Design review of an antibody Fv against a DUF4304 domain-containing protein

The binder covers a surface made mostly of beta strands on a DUF4304 domain-containing protein from Ignavibacteriota. Glycines, aromatic residues and charged side chains share these strands, and a neighbouring loop adds an aspartate and a lysine. None of these binders has been made or assayed, so structures and outcomes alike are computed.

Target sequence: MTPSDFSVTFSDILEHEFFYHELPEHLKEDFYAQNVSISLNFNFGWHVNDSLFGVKTSIAYRYPSEQGWFQMLAYESSTVYKVDNLLDYLTIMGDKSFDMQEDLLHHILQLTTSTARGILSVKTAGTPLAKIYLPVITTIEFIAPEGAPSEQQVQEEVVVSDALVQVSE

Starting design: VH: QVKLVQSGAEVKKPGASVKVSCKASGYSISNDGTAWVRQAPGQGLEWIGEINLNEDEINYAQKFQGRATMTADTSTSTVYMELSSLRSEDTAVYYCARRDWLTYDLDVWGQGTTVTVSS VL: DIQMTQSPSSLSASVGDRVTITCQASQDIRNNLNWYQQKPGKAPKLLIYYANRLQSGVPSRFSGSGSGTDYTFTISSLQPEDIATYYCQQSRRYPLTFGGGTKVEIK

Computed backbone of the complex, before any changes:
């Protein structure tokens, strides 16, 4: 609605965890890419005196098995942004709670997800996951001011603490 | 502006306990972890543990498990580390430090609290 | 526990010399490696995080490099104010562990 004049630059991109595990043999032969479940979770932090806003992103790729879910991939990273005049867009509402202008938050999450998508495309080259990309974020369900933690790994549309399973065509 | 201020020096007898405070200003102790690190005279740095209110986690090095207790009071922006059953080997300078939960480094340190354990 | 082996334990160099300190982890720490400077009677000070990122306000003569298990800290041109003990520290896995330290002196 209101034109956004925010200025965002990358301060850091840090990788904290990565693994990839091949499927068991009996699942490999019947591998079906559309059965892969992607979990995408974001956690946020800030250092307002430095105009820094950060996103810790946790990603998992899982495949169904008779005993539940087999975790094929895990990835954790921090993406830190410098946001000029951060407090024009960010309201801190409690110890872990914040409200942010929707356009800025959407922009940051798209940048964060696009960065992770690029990194994972390189890391999964030559594996069955090679063309199974992180989804494009279409809806931000929330960053709830009360810190409503939807840490459930769902295979629906991408939301904070929830992930949609979208198989790249 | 970001600053950690610790309580003053302590002299204790073996078997006693000590509780060191670490008051933060310029940031919320709920957003980053607080680590405790000690340094015996003439020796290197030794990690004791971390209280991370962002993730509701407390982690201790195995050597201190059962003797160290970390707590926090968010209303006063203060973290505490209590070490019980003191021995002469616990004589050290005790530091608190902020652990940035995004970058995982110890970027702000308190001035240190000297704890002396002697009979 | 991830063991950190730092070498040398001490060194002496002239002003303007290039100084190199190494740190080896007992397992891959994926660049989650920090370097601290500690002057006598003072708290440690963060110089480098994530193996090679310079902390704000730290002079550019300090640098870090490495990956996996092997990491290097370099002072490109040693200055008198760099007399200190330097520590590496891994931050990938609890318990967080420090190297044994390197005492740097001017000869």
């Amino acid at each position: 609605m209101t034109p956004s004049d925010f200025s965002v630059t990358f301060s850091d991109i840090l990788e904290h965890e990565f693994f990839y595990h091949e499927l068991p043999e009996h699942l490999k032969e019947d591998f079906y890419a559309q059965n892969v479940s992607i979990s995408l979770n974001f956690n946020f932090g800030w250092h307002v005196n430095d105009s820094l806003f950060g996103v810790k992103t946790s990603i998992a790729y899982r495949y169904p098995s008779e005993q539940g879910w087999f975790q094929m991939l895990a990835y954790e990273s921090s993406t830190v942004y410098k946001v000029d005049n951060l407090l024009d867009y960010l309201t801190i509402m409690g110890d872990k709670s914040f409200d942010m202008q929707e356009d800025l938050l959407h922009h940051i999450l798209q940048l964060t997800t696009s960065t992770a998508r690029g990194i994972l495309s390189v890391k999964t080259a030559g594996t069955p996951l090679a063309k199974i990309y992180l989804p494009v974020i279409t809806t931000i369900e929330f960053i709830a001011p009360e810190g409503a933690p939807s840490e459930q790994q769902v295979q629906e549309e991408v939301v904070v603490s929830d992930a949609l399973v979208q198989v790249s065509e | 502006q970001v600053k950690l201020v610790q309580s003053g020096a302590e002299v204790k007898k073996p078997g006693a306990s000590v509780k060191v405070s670490c008051k933060a200003s310029g940031y919320s102790i709920s957003n980053d972890g607080t680590a405790w690190v000690r340094q015996a005279p003439g020796q290197g740095l030794e990690w004791i543990g971390e209280i991370n209110l962002n993730e509701d986690e407390i982690n201790y090095a195995q050597k201190f498990q059962g003797r160290a207790t970390m707590t926090a009071d968010t209303s006063t922006s203060t973290v505490y580390m209590e070490l019980s059953s003191l021995r002469s080997e616990d004589t050290a300078v005790y530091y608190c430090a902020r652990r940035d939960w995004l970058t995982y480094d110890l970027d702000v340190w308190g001035q240190g609290t000297t704890v002396t354990v002697s009979s | 526990d991830i063991q950190m082996t730092q070498s040398p334990s001490s060194l002496s160099a002239s002003v303007g010399d290039r100084v190199t300190i190494t740190c080896q982890a007992s397992q891959d720490i994926r660049n989650n490696l920090n370097w601290y400077q500690q002057k006598p009677g003072k708290a440690p000070k963060l110089l480098i995080y994530y193996a090679n990122r310079l902390q704000s306000g730290v002079p550019s003569r300090f640098s870090g490099s490495g990956s996996g298990t092997d990491y290097t800290f370099t002072i490109s041109s040693l200055q008198p104010e760099d007399i200190a003990t330097y520590y590496c520290q891994q931050s990938r896995r609890y318990p967080l562990t420090f190297g044994g330290g390197t005492k740097v002196e001017i000869k």

Numbering is sequential along each chain and follows no antibody scheme. At the start, heavy-chain CDR-H3 lays Trp101, Leu102, Thr103 and Tyr104 against the strands, while CDR-H1 and CDR-H2 reach target Asp95 and Lys96. The light chain follows the target from Asp12 to Phe18. Each step mutates the parent, meaning the best design so far.

Step 1. Heavy-chain Ser30 to Leu, Asp56 to Asn and Arg98 to Thr bring a predicted loss in binding. Leu30 still rests on target Asp95 but cannot make serine's hydrogen bond, and neutral Asn56 gives up the salt bridge to target Lys96. Thr98 loses a marginal contact with target His47. The missing polar bonds probably matter, though no mutation is isolated. The parent stays.

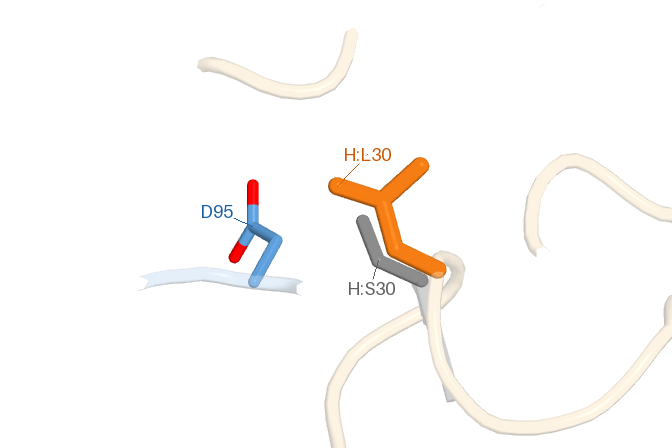
Heavy-chain Ser30 to Leu beside target Asp95, with the old side chain gray, the new one orange and target residues blue. Only one of the repeated predictions is pictured each time, with dashes for its possible hydrogen bonds; a bond that most other predictions lack is treated as absent in the text.

Step 2. Swapped into the parent, light-chain Arg30 to Met boosts predicted binding. Arginine forms a salt bridge with target Glu15 and touches Phe18, but sits near the like charge of target Lys123. Methionine lies against target His16, Glu17 and Phe18. A long neutral chain plausibly preserves packing while removing repulsion, outweighing the lost salt bridge. Met30 is carried forward.

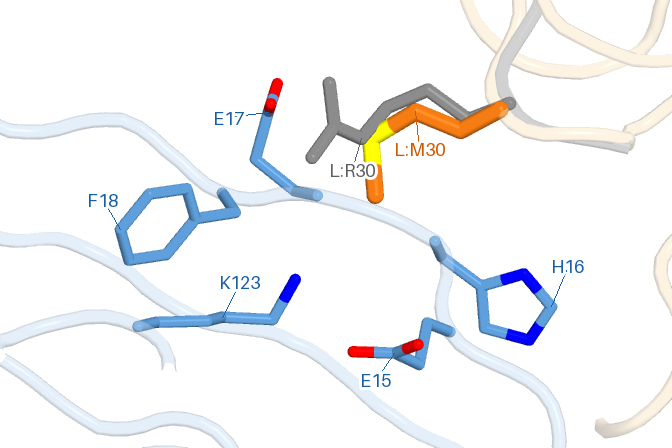
Light-chain Arg30 to Met with target Glu15, His16, Glu17, Phe18 and Lys123.

Step 3. Checked computationally, heavy-chain Tyr104 to His looks like a wash. Both rings sit against target His16 and Lys56 and hydrogen-bond to the lysine. Histidine exchanges tyrosine's bond to target Glu76 for one to His16, apparently an even trade. The parent keeps tyrosine.

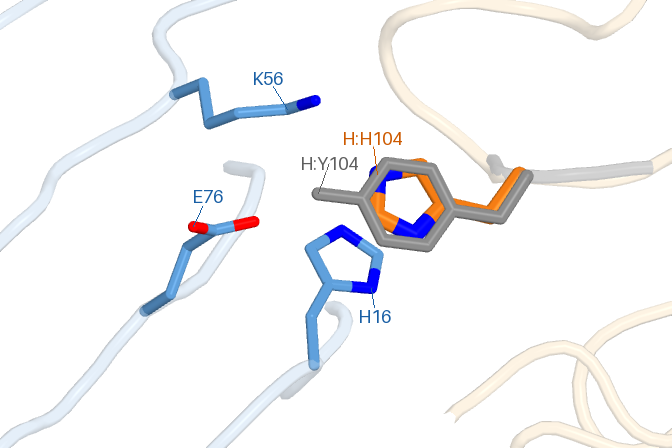
Heavy-chain Tyr104 to His with target His16, Lys56 and Glu76.

Step 4. Calculations indicate that heavy-chain Asn31 to Leu, Asn54 to Arg and Tyr104 to His are together neutral toward complex formation. Leu31 replaces a hydrogen bond to the target Trp46 backbone with packing against Trp46, Asp95 and Lys96. Position 54 shifts its bonding from target Lys96 to the Phe44 backbone, and His104 holds target Lys56 but releases Glu76. Heavy-chain Glu55 loses its salt bridge to target Lys56. The exchanges seem to cancel, and none is kept.

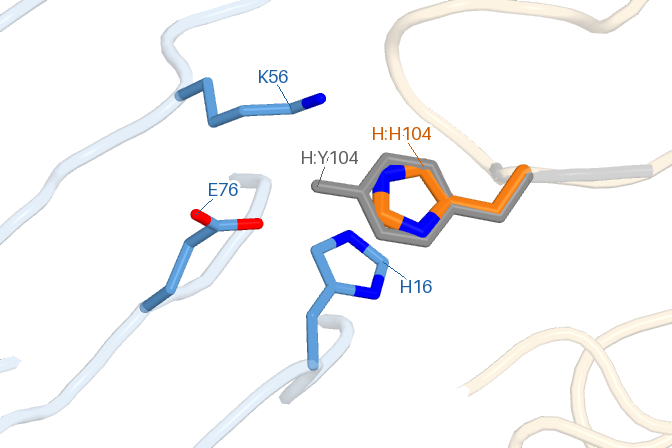
Heavy-chain Tyr104 to His among target His16, Lys56 and Glu76.

Step 5. Against the parent, the variant with heavy-chain Ser30 to Val, heavy-chain Tyr104 to Leu and light-chain Tyr50 to Glu loses heavily on predicted affinity. It cannot be placed reliably, so its contacts are unknown. In the parent, these side chains hydrogen-bond to target Asp95, to Lys56 and Glu76, and to the Glu15 backbone, respectively. Valine and leucine lack polar groups, and glutamate may be repelled by the acidic strand. The parent stays.

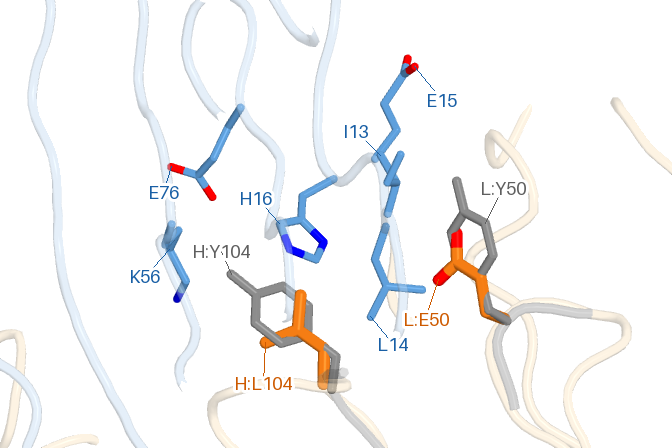
Heavy-chain Tyr104 to Leu and light-chain Tyr50 to Glu with target Ile13 through His16, Lys56 and Glu76.

Step 6. Heavy-chain Arg98 to Ser makes no appreciable difference to modelled binding. This CDR-H3 arginine only grazes target His47, and serine makes no lasting contact. Although some contacts elsewhere lapse, the arginine appears to contribute little. The mutation is not kept.

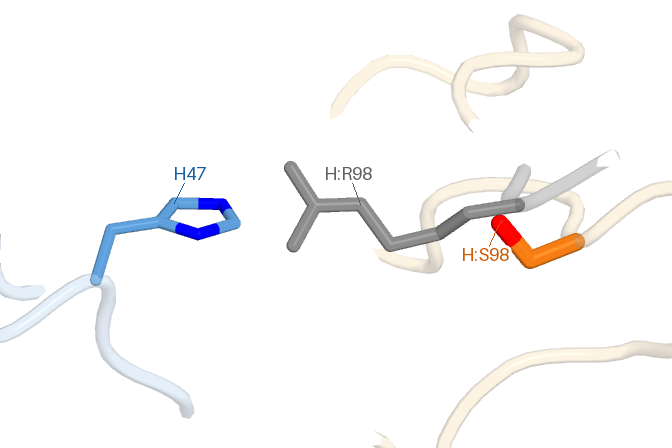
Heavy-chain Arg98 to Ser near target Trp46's neighbour, His47.

Step 7. Introduced into the parent, heavy-chain Ser30 to Arg, heavy-chain Leu53 to Val and light-chain Tyr50 to His leave predicted binding about the same. Arg30 forms a salt bridge with target Asp95, while Val53 loses a faint contact with target Lys96. His50 reproduces tyrosine's packing against target Leu14 and its bond to the Glu15 backbone, suggesting that another polar ring can serve here. Contacts elsewhere come and go, and the parent stays.

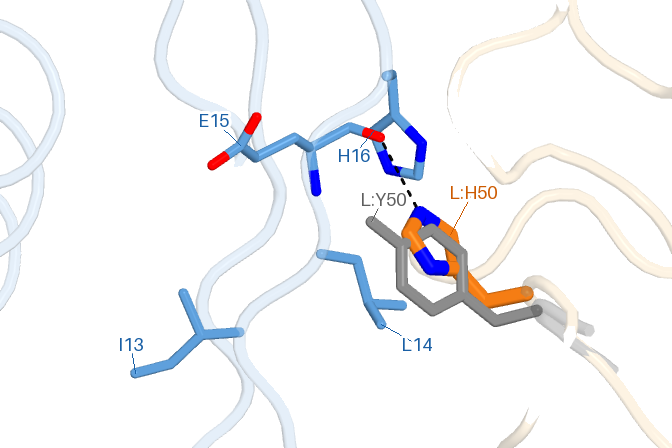
Light-chain Tyr50 to His with target Ile13, Leu14, Glu15 and His16.

Step 8. Modelled alone, heavy-chain Asn54 to Arg looks neither better nor worse. This CDR-H2 position trades its backbone hydrogen bond with target Lys96 for a bond to the Phe44 backbone, and heavy-chain Asn31 lets go of target Trp46. The longer side chain seems merely to relocate the contact, and it is not kept.

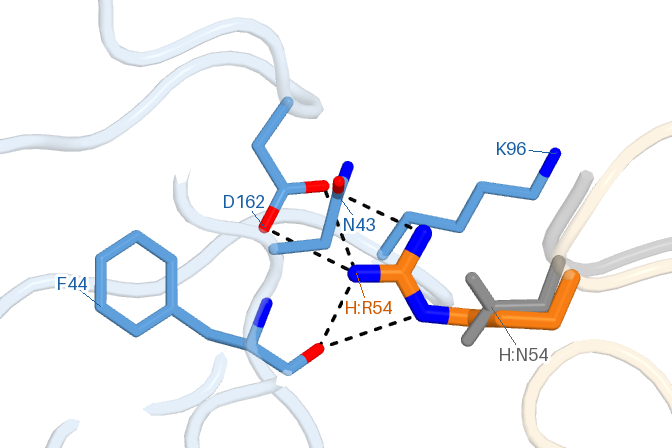
Heavy-chain Asn54 to Arg with target Asn43, Phe44, Lys96 and Asp162.

Step 9. Calculations indicate that heavy-chain Asp32 to Gln, Arg98 to Lys and Thr103 to Pro disfavor complex formation. Gln32 and Lys98 lose slight contacts with target His47, and Pro103 only brushes target Leu14, where threonine packs. The binder shifts, making some new contacts but breaking backbone hydrogen bonds from heavy-chain Trp101 to target Lys56 and from heavy-chain Leu102 to target His16. Proline's constrained backbone may distort CDR-H3, though it is not tested alone. The parent stays.

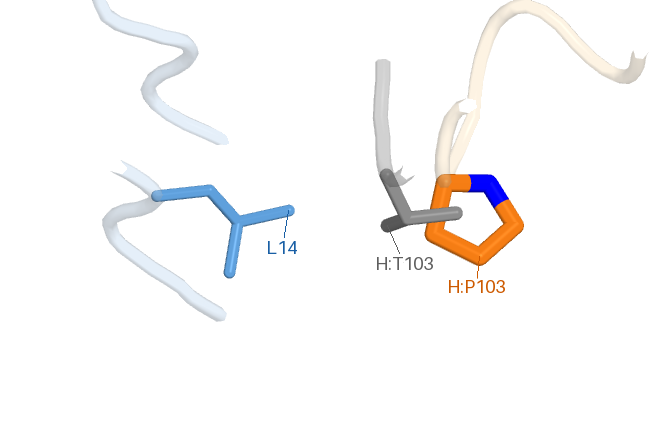
Heavy-chain Thr103 to Pro beside target Leu14.

Step 10. Compared with the parent, the variant with heavy-chain Tyr104 to Lys, light-chain Tyr50 to Arg and light-chain Arg93 to Leu falls far behind on predicted affinity. No dependable bound structure emerges. The mutations remove the rings that lie against target His16, Lys56 and Leu14, along with a charge paired with target Glu17. Heavy-chain Lys104 could also repel target Lys56, but the cause remains uncertain. None is kept.

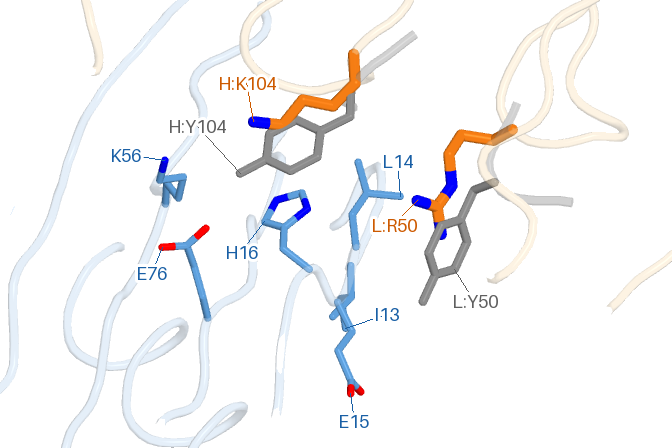
Heavy-chain Tyr104 to Lys and light-chain Tyr50 to Arg with target Ile13 through His16, Lys56 and Glu76.

Step 11. Heavy-chain Asp32 to His, Asn54 to Arg and Tyr104 to His bring a predicted gain in binding. His32, like the aspartate, scarcely reaches target His47. Arg54 leaves target Lys96 and hydrogen-bonds to Asn43 and the Phe44 backbone, while His104 bonds to target His16 and Lys56, dropping Glu76. Among other shifts, heavy-chain Ser28 gains a bond to target Asp95 and heavy-chain Glu55 loses its salt bridge. Arg54 and His104 are each neutral alone, so the gain may come from His32 or from the combination; the contacts do not settle which. All three are carried forward.

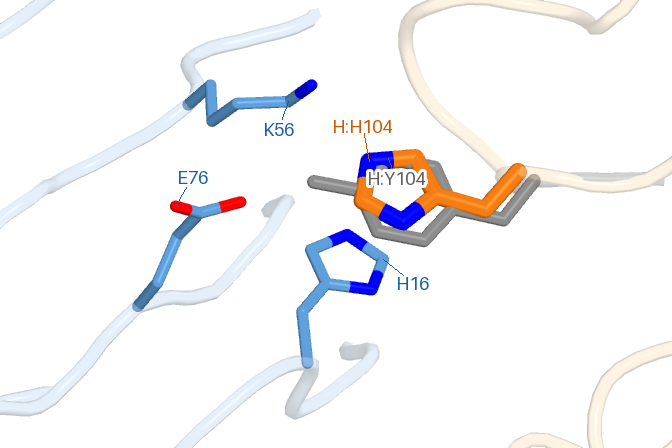
Heavy-chain Tyr104 to His alongside target His16, Lys56 and Glu76.

Step 12. Swapped into the parent, heavy-chain Asp56 to Gly, heavy-chain Arg98 to Ile and light-chain Met30 to Thr severely impair predicted binding. Gly56 forfeits the salt bridge to target Lys96, and Ile98 loses a glancing contact with target His47. The short Thr30 only skims target Glu15, abandoning methionine's packing against Glu17 and Phe18. Since position 98 tolerates serine, the other two mutations are the likelier causes. The parent stays.

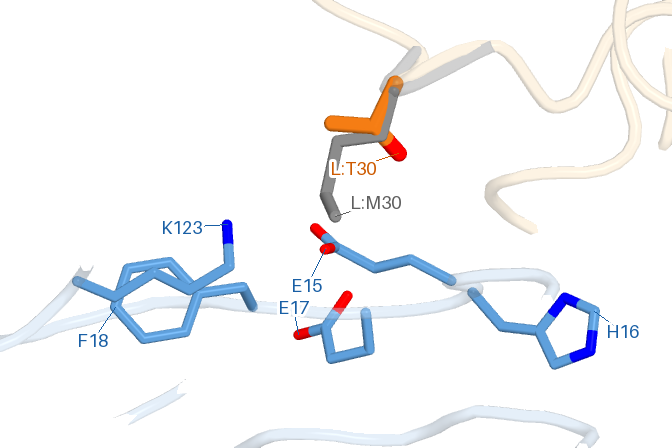
Light-chain Met30 to Thr with target Glu15 through Phe18 and Lys123.

Step 13. Checked computationally, heavy-chain Leu102 to Val looks like a downgrade. Leucine covers target Gly45, Gly54 and Val80, and its backbone bonds to target His16 and Ser78. Valine retains only the His16 bond. Glycines leave room on a strand's surface, and the shorter, beta-branched valine probably cannot fill it. Leucine stays.

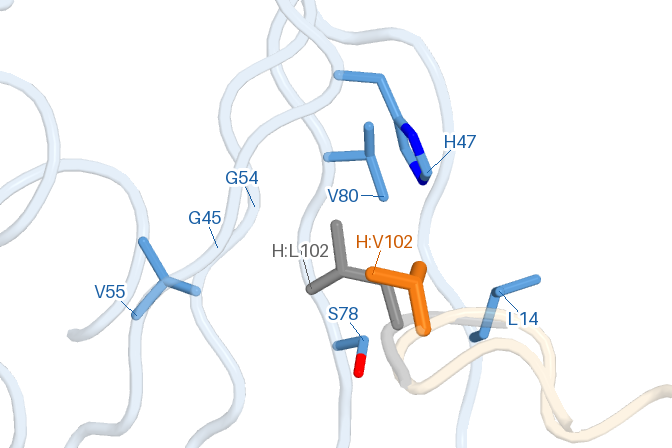
Heavy-chain Leu102 to Val with target residues including Gly45, Gly54, Ser78 and Val80.

Step 14. Calculations indicate that heavy-chain Ser28 to Thr is neutral toward complex formation. The CDR-H1 serine hydrogen-bonds to target Asp95, whereas threonine rests against it, which seems to compensate. The parent keeps serine.

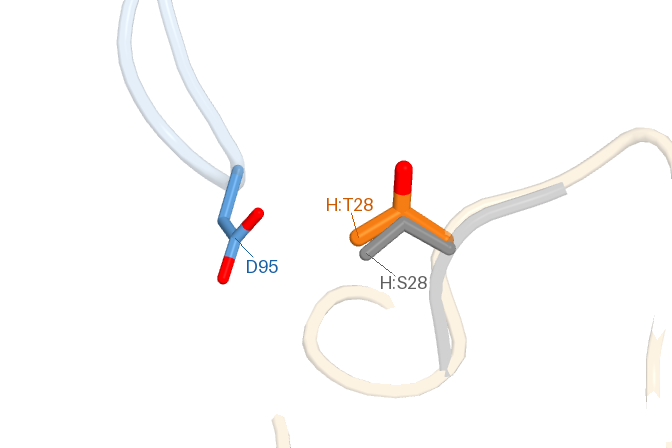
Heavy-chain Ser28 to Thr beside target Asp95.

Step 15. Against the parent, the variant with heavy-chain Ser28 to Thr, Arg54 to Leu and Leu102 to Asn loses by a wide margin on predicted affinity. Thr28 again swaps a bond for packing at target Asp95. Leu54 gives up target Asn43 and Phe44 for a backbone bond to Lys96. Asn102 keeps the backbone bonds and adds a side-chain bond to target Ser78, but no longer covers Gly45, Gly54 or Val80. That lost packing echoes the valine result and plausibly contributes, though Leu54 may share the blame. None is kept.

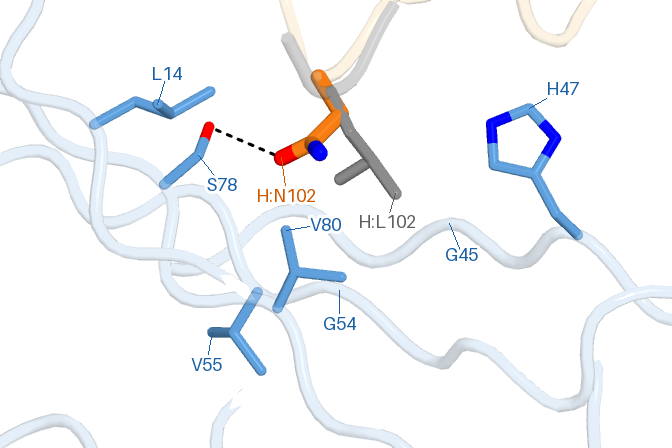
Heavy-chain Leu102 to Asn with target residues including Gly45, Gly54, Ser78 and Val80.

The best design overall comes from step 11 and combines light-chain Arg30 to Met with heavy-chain Asp32 to His, Asn54 to Arg and Tyr104 to His. It is predicted to bind far better than the start, with a confidently modelled interface.

Final design: VH: QVKLVQSGAEVKKPGASVKVSCKASGYSISNHGTAWVRQAPGQGLEWIGEINLREDEINYAQKFQGRATMTADTSTSTVYMELSSLRSEDTAVYYCARRDWLTHDLDVWGQGTTVTVSS VL: DIQMTQSPSSLSASVGDRVTITCQASQDIMNNLNWYQQKPGKAPKLLIYYANRLQSGVPSRFSGSGSGTDYTFTISSLQPEDIATYYCQQSRRYPLTFGGGTKVEIK

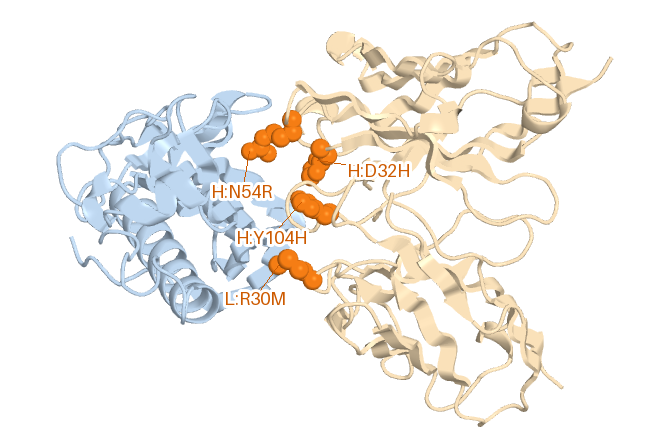
The whole final complex, with the target pale blue, the binder pale orange and side chains that differ from the start as orange spheres.

The predictions favor an interface built around heavy-chain CDR-H3. Trp101, never varied, lies over target Asn43 through Gly45 and Lys56, and position 102 prefers leucine's nonpolar reach toward target Gly45, Gly54 and Val80. Heavy-chain position 104 and light-chain position 50 accept a polar ring, either tyrosine or histidine. Light-chain position 30 does best with long, uncharged methionine, while light-chain Arg53, Arg92 and Arg93 meet target Asp12 and Glu17. The favored heavy chain also offers hydrogen-bond donors to target Asp95, pairs Asp56 with target Lys96, and carries His32, Arg54 and His104 as a set.

The predictions argue most directly against shortening heavy-chain Leu102. On the weaker evidence of combined mutations, they also discourage a polar residue there, proline at heavy-chain 103, removal of the heavy-chain Asp56 charge, a short side chain at light-chain 30, and loss of both rings at heavy-chain 104 and light-chain 50.